Replacements in a minibinder against a bacterial DUF1905 domain-containing protein

Target sequence: MFEADLVRWPGESAWVFAPVPAEHAPERAGAFGRVPVTATVDGTRWATSVWRDKEAGWLLAVPKRIRAGKDHGDVVRVEVEVDPSRLGT

Starting binder, 63 residues: DNKVIINIPSENPEKDFKKLEEITEQFPNAKIIIVRFYFKKGSVIRVTMEKFGGVSIKEIPPQ

A model of the two together, with the target as the first chain:
Amino acid sequence: MFEADLVRWPGESAWVFAPVPAEHAPERAGAFGRVPVTATVDGTRWATSVWRDKEAGWLLAVPKRIRAGKDHGDVVRVEVEVDPSRLGT
Amino acid sequence: DNKVIINIPSENPEKDFKKLEEITEQFPNAKIIIVRFYFKKGSVIRVTMEKFGGVSIKEIPPQ
Repeated sequence: MFEADLVRWPGESAWVFAPVPAEHAPERAGAFGRVPVTATVDGTRWATSVWRDKEAGWLLAVPKRIRAGKDHGDVVRVEVEVDPSRLGT
Repeated sequence: DNKVIINIPSENPEKDFKKLEEITEQFPNAKIIIVRFYFKKGSVIRVTMEKFGGVSIKEIPPQ
């Protein structure tokens, strides 16, 4: 479990990410920089992926329904668990 | 060499990322996948996904 400051991606998108520190990220990236995970944010659990961005590092996209009004600069508590059933194809 | 280019309208962030997941699963043999999400005001977010590299997310402002 770790805390992350939410980051809104610049521009028209409403994309909001939780940066994932390397020690809590998958050991290796999957194909296309994607690793399927089960994520928990502030106690809410859902199936998603983490993405290894070449510049920003590991990113977890946090949907509006999950972040419950939190936005850029707000802190969330995060858990990431690799989903081995969806790894690599 | 397989390069896949997909252009789709943005719906919302959750659906857009689910679409990215589906695309990576649909084209497992591609070397590079480029997805462009088109937004209502004319900007584009280009997501470049390399089989063995990683992701690059770039905004292209309206023309």

All structures and all gains or losses in binding were computed, and none was checked by measurement.

Step 1. The first variant was p.Phe17Thr + p.Lys40Arg. Binder Phe17, in helix 1, had packed against target Trp15, Phe17, Trp51 and Ala61, while loop residue Lys40 grazed target Glu12. Introduced into the binder, the pair left predicted affinity about the same, and the starting design remained the current lead. Thr17 reached only Trp15, and Arg40 made no lasting contact. Why losing the ring cost so little was unclear.

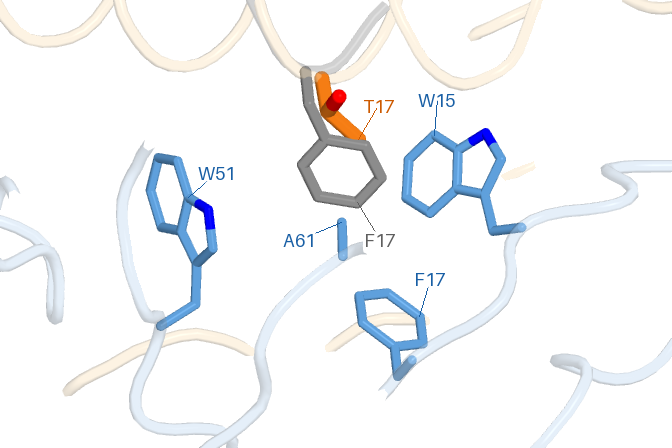
Binder p.Phe17Thr with target Trp15, Phe17, Trp51 and Ala61; close-ups show the old side chain gray, the new one orange and target residues blue. Only one of the repeated predictions is pictured each time, with dashes for its possible hydrogen bonds; the text goes by what most predictions agree on, which may be fewer bonds.

Step 2. Next came p.Glu25Ser + p.Glu59Ala. Binder Glu25, in helix 1, had formed a salt bridge with target Arg34, and Glu59, in strand 4, had skimmed target Pro10, Gly11 and Glu12. The predicted call was enhanced binding, and both were carried forward. Ser25 hydrogen-bonded to the backbone of target Thr89, Ala59 packed against Pro10, and binder Ile57 gained a backbone hydrogen bond to target Trp9. Removing an acid near Glu12 may have eased repulsion, but neither replacement was tested alone.

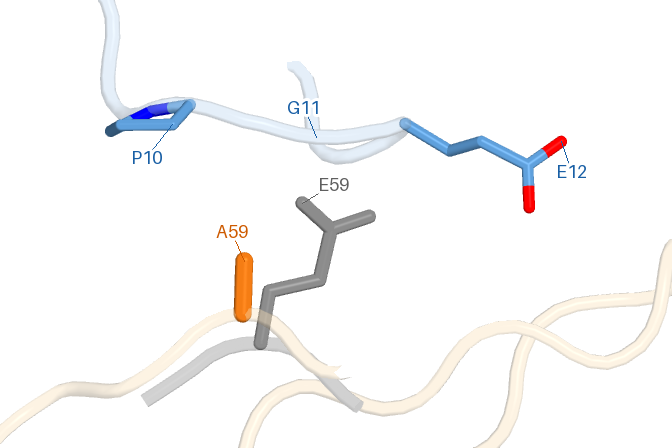
Binder p.Glu59Ala with target Pro10, Gly11 and Glu12.

Step 3. p.Asp1Ser changed the binder's N-terminal residue, which had no stable contact with the target. Predicted binding was higher, and the variant became the current lead. Ser1 also stayed clear of the target, so contacts did not explain the gain.

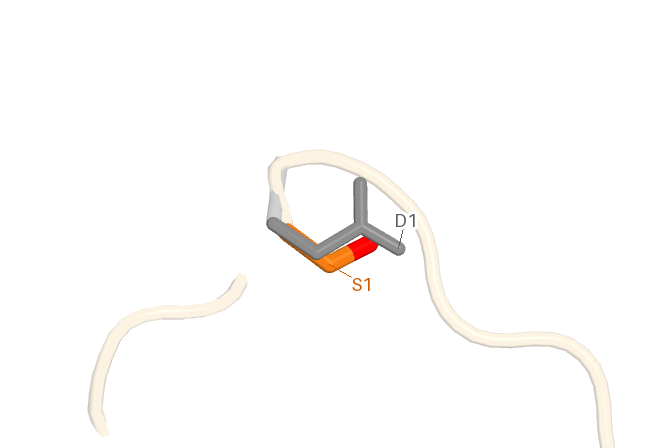
Binder p.Asp1Ser, with no target residue close enough to draw.

Step 4. p.Val55Ile lengthened a side chain in strand 4. Binder Val55 had rested against target Trp51 and Asp53 and shared backbone hydrogen bonds with target Arg52 and Lys54. The prediction was no real change in binding, so valine stayed. Ile55 kept these contacts, probably because both β-branched residues suit a strand. Elsewhere, binder Ile57 reached target Phe17, and binder Glu50 lost its backbone bond to target Phe32.

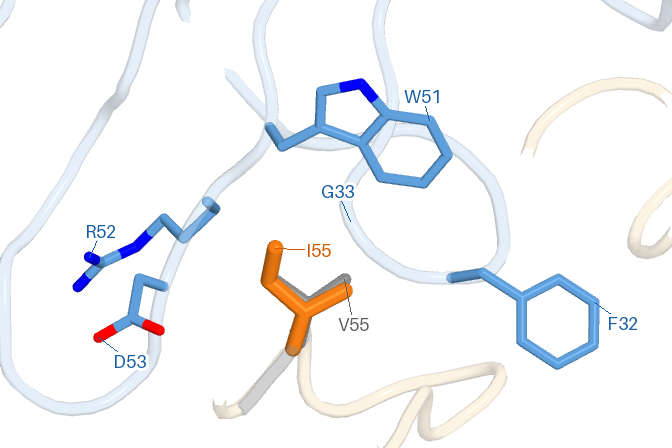
Binder p.Val55Ile with target Phe32, Gly33, Trp51, Arg52 and Asp53.

Step 5. Here p.Ala30Phe was examined, in a binder loop where alanine had only brushed target Phe32. Predicted binding was greatly diminished, and the replacement was dropped. The variant could not be placed reliably on the target, leaving no contacts to interpret. The large ring may have crowded the target's Phe32 loop or disturbed the binder's own fold.

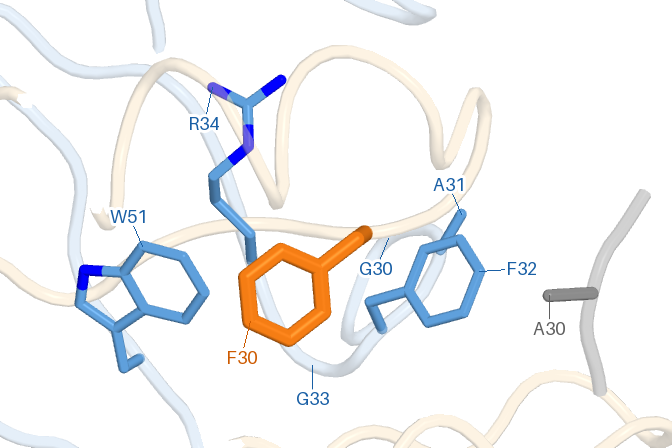
Binder p.Ala30Phe, laid onto the earlier design's pose, with target Gly30 to Arg34 and Trp51.

Step 6. p.Gly54Trp added a bulky side chain to strand 4, where glycine had lightly touched target Gly33, Arg52 and Lys54. Applied to the current lead, it was predicted to be binding-neutral and was not kept. Trp54 packed against target Arg52, Asp53 and Lys54, but hydrogen bonds from binder Gly53 to target Gly33 and binder Ser25 to target Thr89 disappeared. Gains and losses may have cancelled.

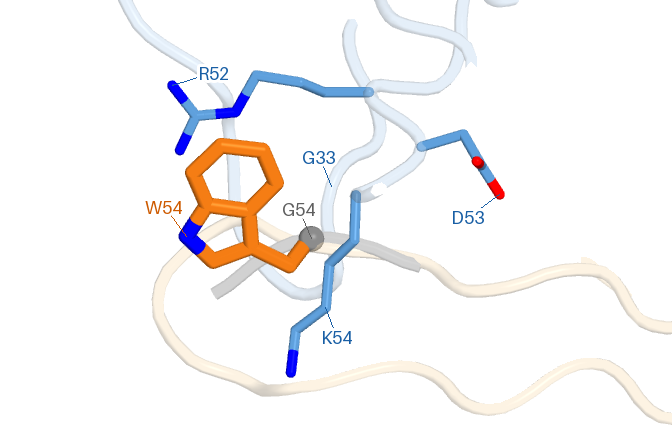
Binder p.Gly54Trp with target Gly33, Arg52, Asp53 and Lys54.

Step 7. p.Glu21Ile altered helix 1, where glutamate had lain against target Arg34 and Trp51 and hydrogen-bonded to target Ser49. It gave an improved predicted affinity and joined the current lead. Ile21 kept the packing without the hydrogen bond. An uncharged side chain probably suited the indole of Trp51 and the aliphatic stem of Arg34 better, since partly burying a carboxylate costs it favorable interactions with water. Binder Pro13 also shifted, packing against target Ser13 and making a backbone hydrogen bond to target Trp15.

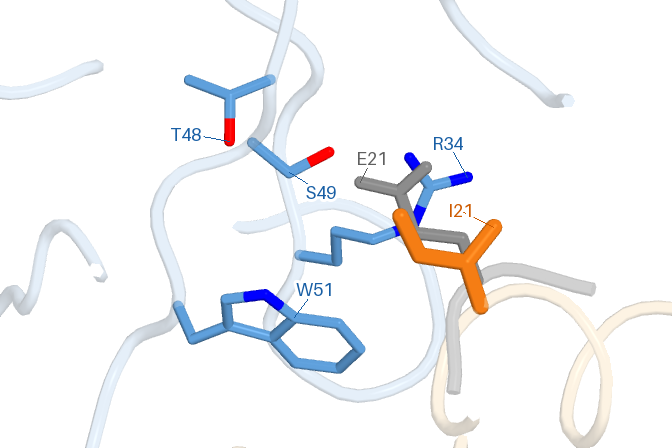
Binder p.Glu21Ile with target Arg34, Thr48, Ser49 and Trp51.

Step 8. p.Phe27Tyr added a hydroxyl to a binder loop residue that had grazed target Phe32. The predicted call was no appreciable effect on binding, and Phe27 was retained. Tyr27 was just as peripheral, so the hydroxyl apparently found no target partner. Binder Pro13 returned to its earlier packing against target Ala14 and Trp15.

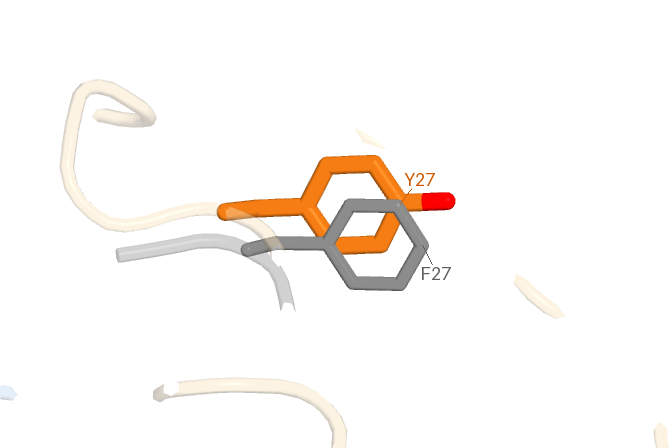
Binder p.Phe27Tyr, with no target residue near enough to show.

Step 9. p.Lys18Glu reversed a charge in helix 1, at a position with no persistent target contact. Predicted binding held steady, and the current lead was unchanged. Glu18 likewise made no lasting contact, which probably explained the tolerance. Binder Pro13 moved as in step 8, suggesting that its exact placement mattered little.

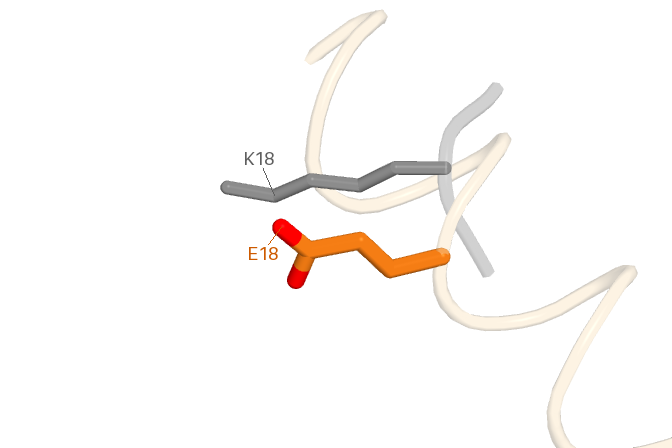
Binder p.Lys18Glu, with no target residue within drawing range.

Step 10. p.Glu14Asp shortened an acid in helix 1 that had only brushed target Ser13 and Ala14. Binding was computed to be essentially unchanged, so glutamate stayed. Asp14 instead skimmed target Pro63. With the charge preserved and both contacts marginal, side-chain length seemed unimportant.

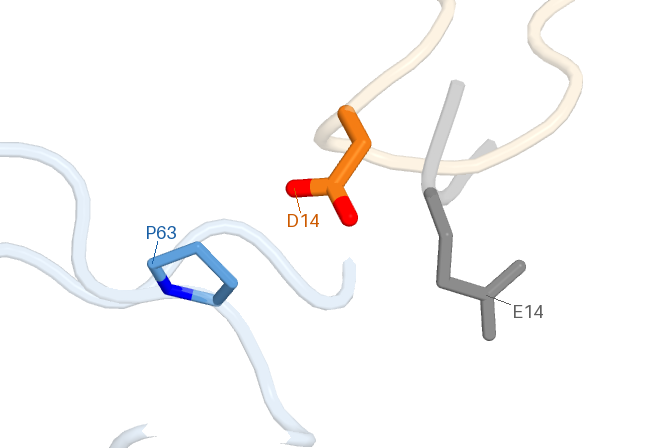
Binder p.Glu14Asp with target Pro63, the old binder laid onto the new pose.

Step 11. Here p.Val55Ile was examined again, now alongside Ile21. Binder Val55 still packed against target Trp51 and Asp53 and paired with the backbone of target Arg52 and Lys54. Predicted binding was largely unaffected, and the replacement was set aside. Ile55 reproduced those contacts, although binder Gly53 lost its backbone bond to target Gly33. The extra carbon again seemed to add nothing.

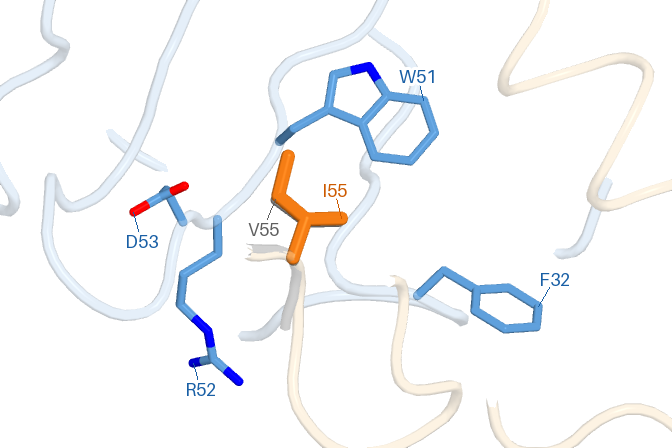
Binder p.Val55Ile with target Phe32, Trp51, Arg52 and Asp53.

Step 12. p.Ala30Val revisited the binder loop alanine at the edge of target Phe32. Applied to the current lead, it was neutral for predicted binding and was not adopted. Val30 also just grazed Phe32. Together with step 5, this suggested room for a small branched side chain but not a phenyl ring.

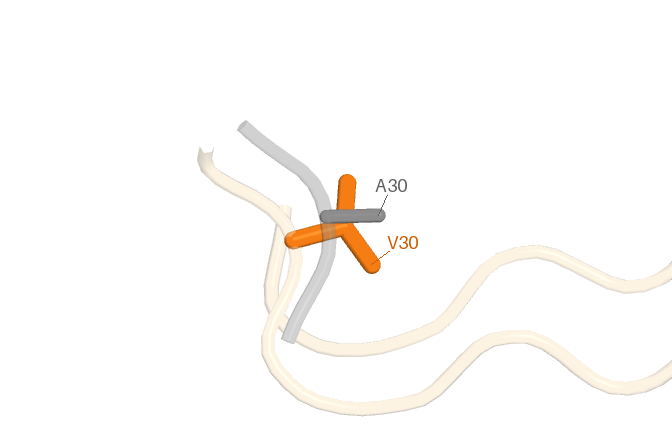
Binder p.Ala30Val, with no target residue close enough to draw.

Step 13. p.Glu14Asp + p.Ile21Glu changed helix 1, where Glu14 had brushed target Ser13 and Ala14 and Ile21 had packed against target Arg34 and Trp51. The pair compromised predicted affinity and was discarded. Asp14 packed against target Pro63 and formed a salt bridge with target Arg65, while Glu21 hydrogen-bonded to target Ser49 again. Because p.Glu14Asp alone had been neutral, the loss pointed to Glu21, in agreement with step 7. The added polar bonds apparently did not repay the cost of placing a charge beside Trp51.

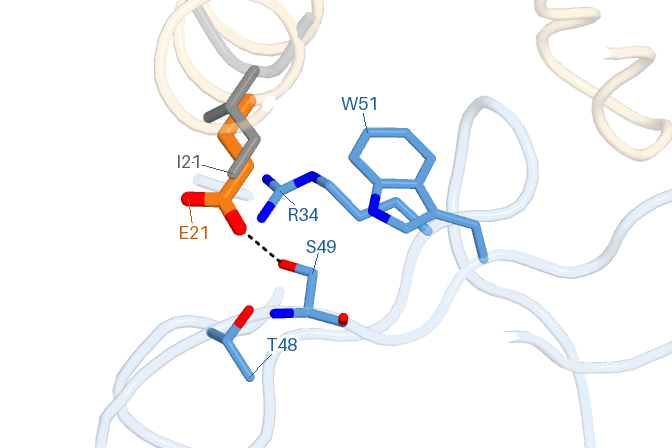
Binder p.Ile21Glu with target Arg34, Thr48, Ser49 and Trp51.

Step 14. The next variant was p.Ile21Tyr + p.Phe39Tyr. Binder Ile21 had contacted target Arg34 and Trp51, and Phe39, in strand 2, had rested on target Glu12 and Ser13. The predicted call was little change in binding, and neither was kept. Both tyrosines preserved those contacts, Tyr21 also reached target Thr89, and binder Glu14 gained a salt bridge with target Arg67. Position 21 seemed to accept another uncharged, largely hydrophobic residue, although opposing effects of the two replacements could not be excluded.

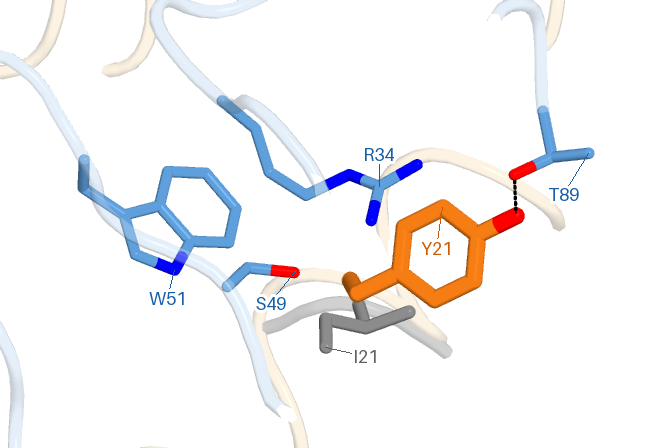
Binder p.Ile21Tyr with target Arg34, Ser49, Trp51 and Thr89.

Step 15. p.Ser56Lys placed a positive charge in strand 4, where serine had lightly touched target Asp53. Predicted binding stayed level, and Ser56 remained. Lys56 formed a salt bridge with target Glu55, but binder Lys58 lost its own bridge to that residue. One lysine had apparently just substituted for the other.

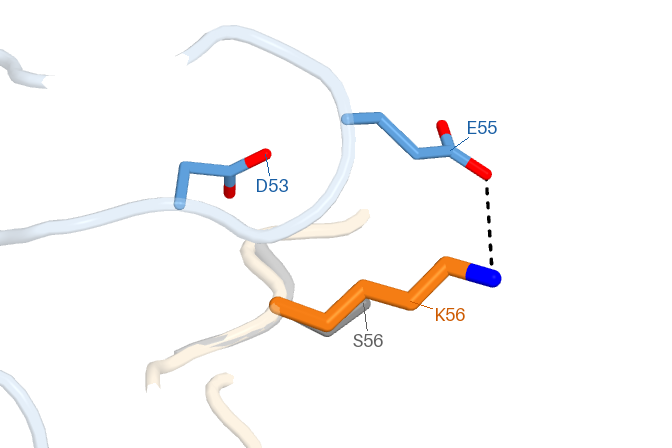
Binder p.Ser56Lys with target Asp53 and Glu55.

Step 16. p.Phe17Leu removed the helix 1 ring that had packed against target Trp15, Phe17, Trp51 and Ala61. The model showed no real change in binding, and phenylalanine was retained. Leu17 touched only Trp15, like Thr17 in step 1, and binder Lys41 lost its backbone hydrogen bond to target Glu12. The contacts did not account for this tolerance.

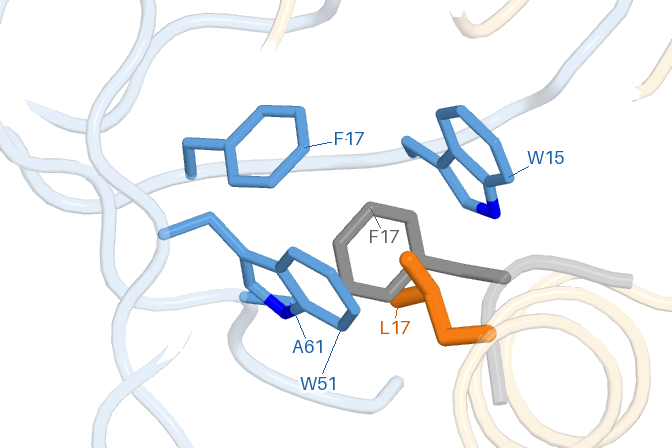
Binder p.Phe17Leu with target Trp15, Phe17, Trp51 and Ala61.

The best design was the step 7 variant, carrying p.Asp1Ser + p.Glu21Ile + p.Glu25Ser + p.Glu59Ala. It was predicted to bind far better than the starting design, with a confidently modelled interface.

Final binder: SNKVIINIPSENPEKDFKKLIEITSQFPNAKIIIVRFYFKKGSVIRVTMEKFGGVSIKAIPPQ

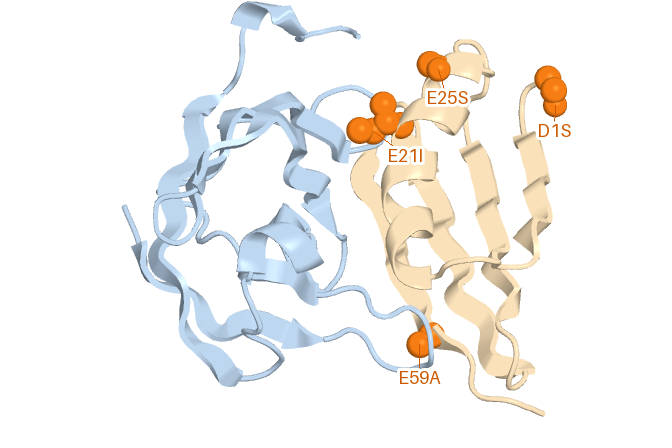
The final complex, with the target pale blue, the binder pale orange and side chains that differ from the start as orange spheres.

The predictions favored a binder that covered the target's aromatic residues with mostly nonpolar side chains. Binder Phe17, Phe37, Ile45, Val47 and Ile57 lay against target Trp15; Leu20, Ile21, Met49 and Val55 against Trp51; and Thr24, Ile33 and Met49 against Phe32. Backbone hydrogen bonds joined binder Glu50, Lys51 and Gly53 to target Phe32 and Gly33, and binder Val55 to target Arg52 and Lys54. At the polar rim, binder Lys41 and Ser43 bonded to target Glu12, Glu50 to target Lys54, and Lys58 to target Glu55. Most of these positions were never varied, so their roles were inferred from structure alone.

Among the varied binder positions, the clearest predicted preference was for an uncharged, hydrophobic residue at 21. Small neutral residues at 25 and 59 were favored as a pair, and serine at 1 for no evident reason. Position 17 tolerated smaller side chains, while added bulk at 54 or 55 and another lysine near target Glu55 brought no predicted gain. The choices to avoid were glutamate at 21, despite its hydrogen bonding, and above all a large ring such as phenylalanine at 30.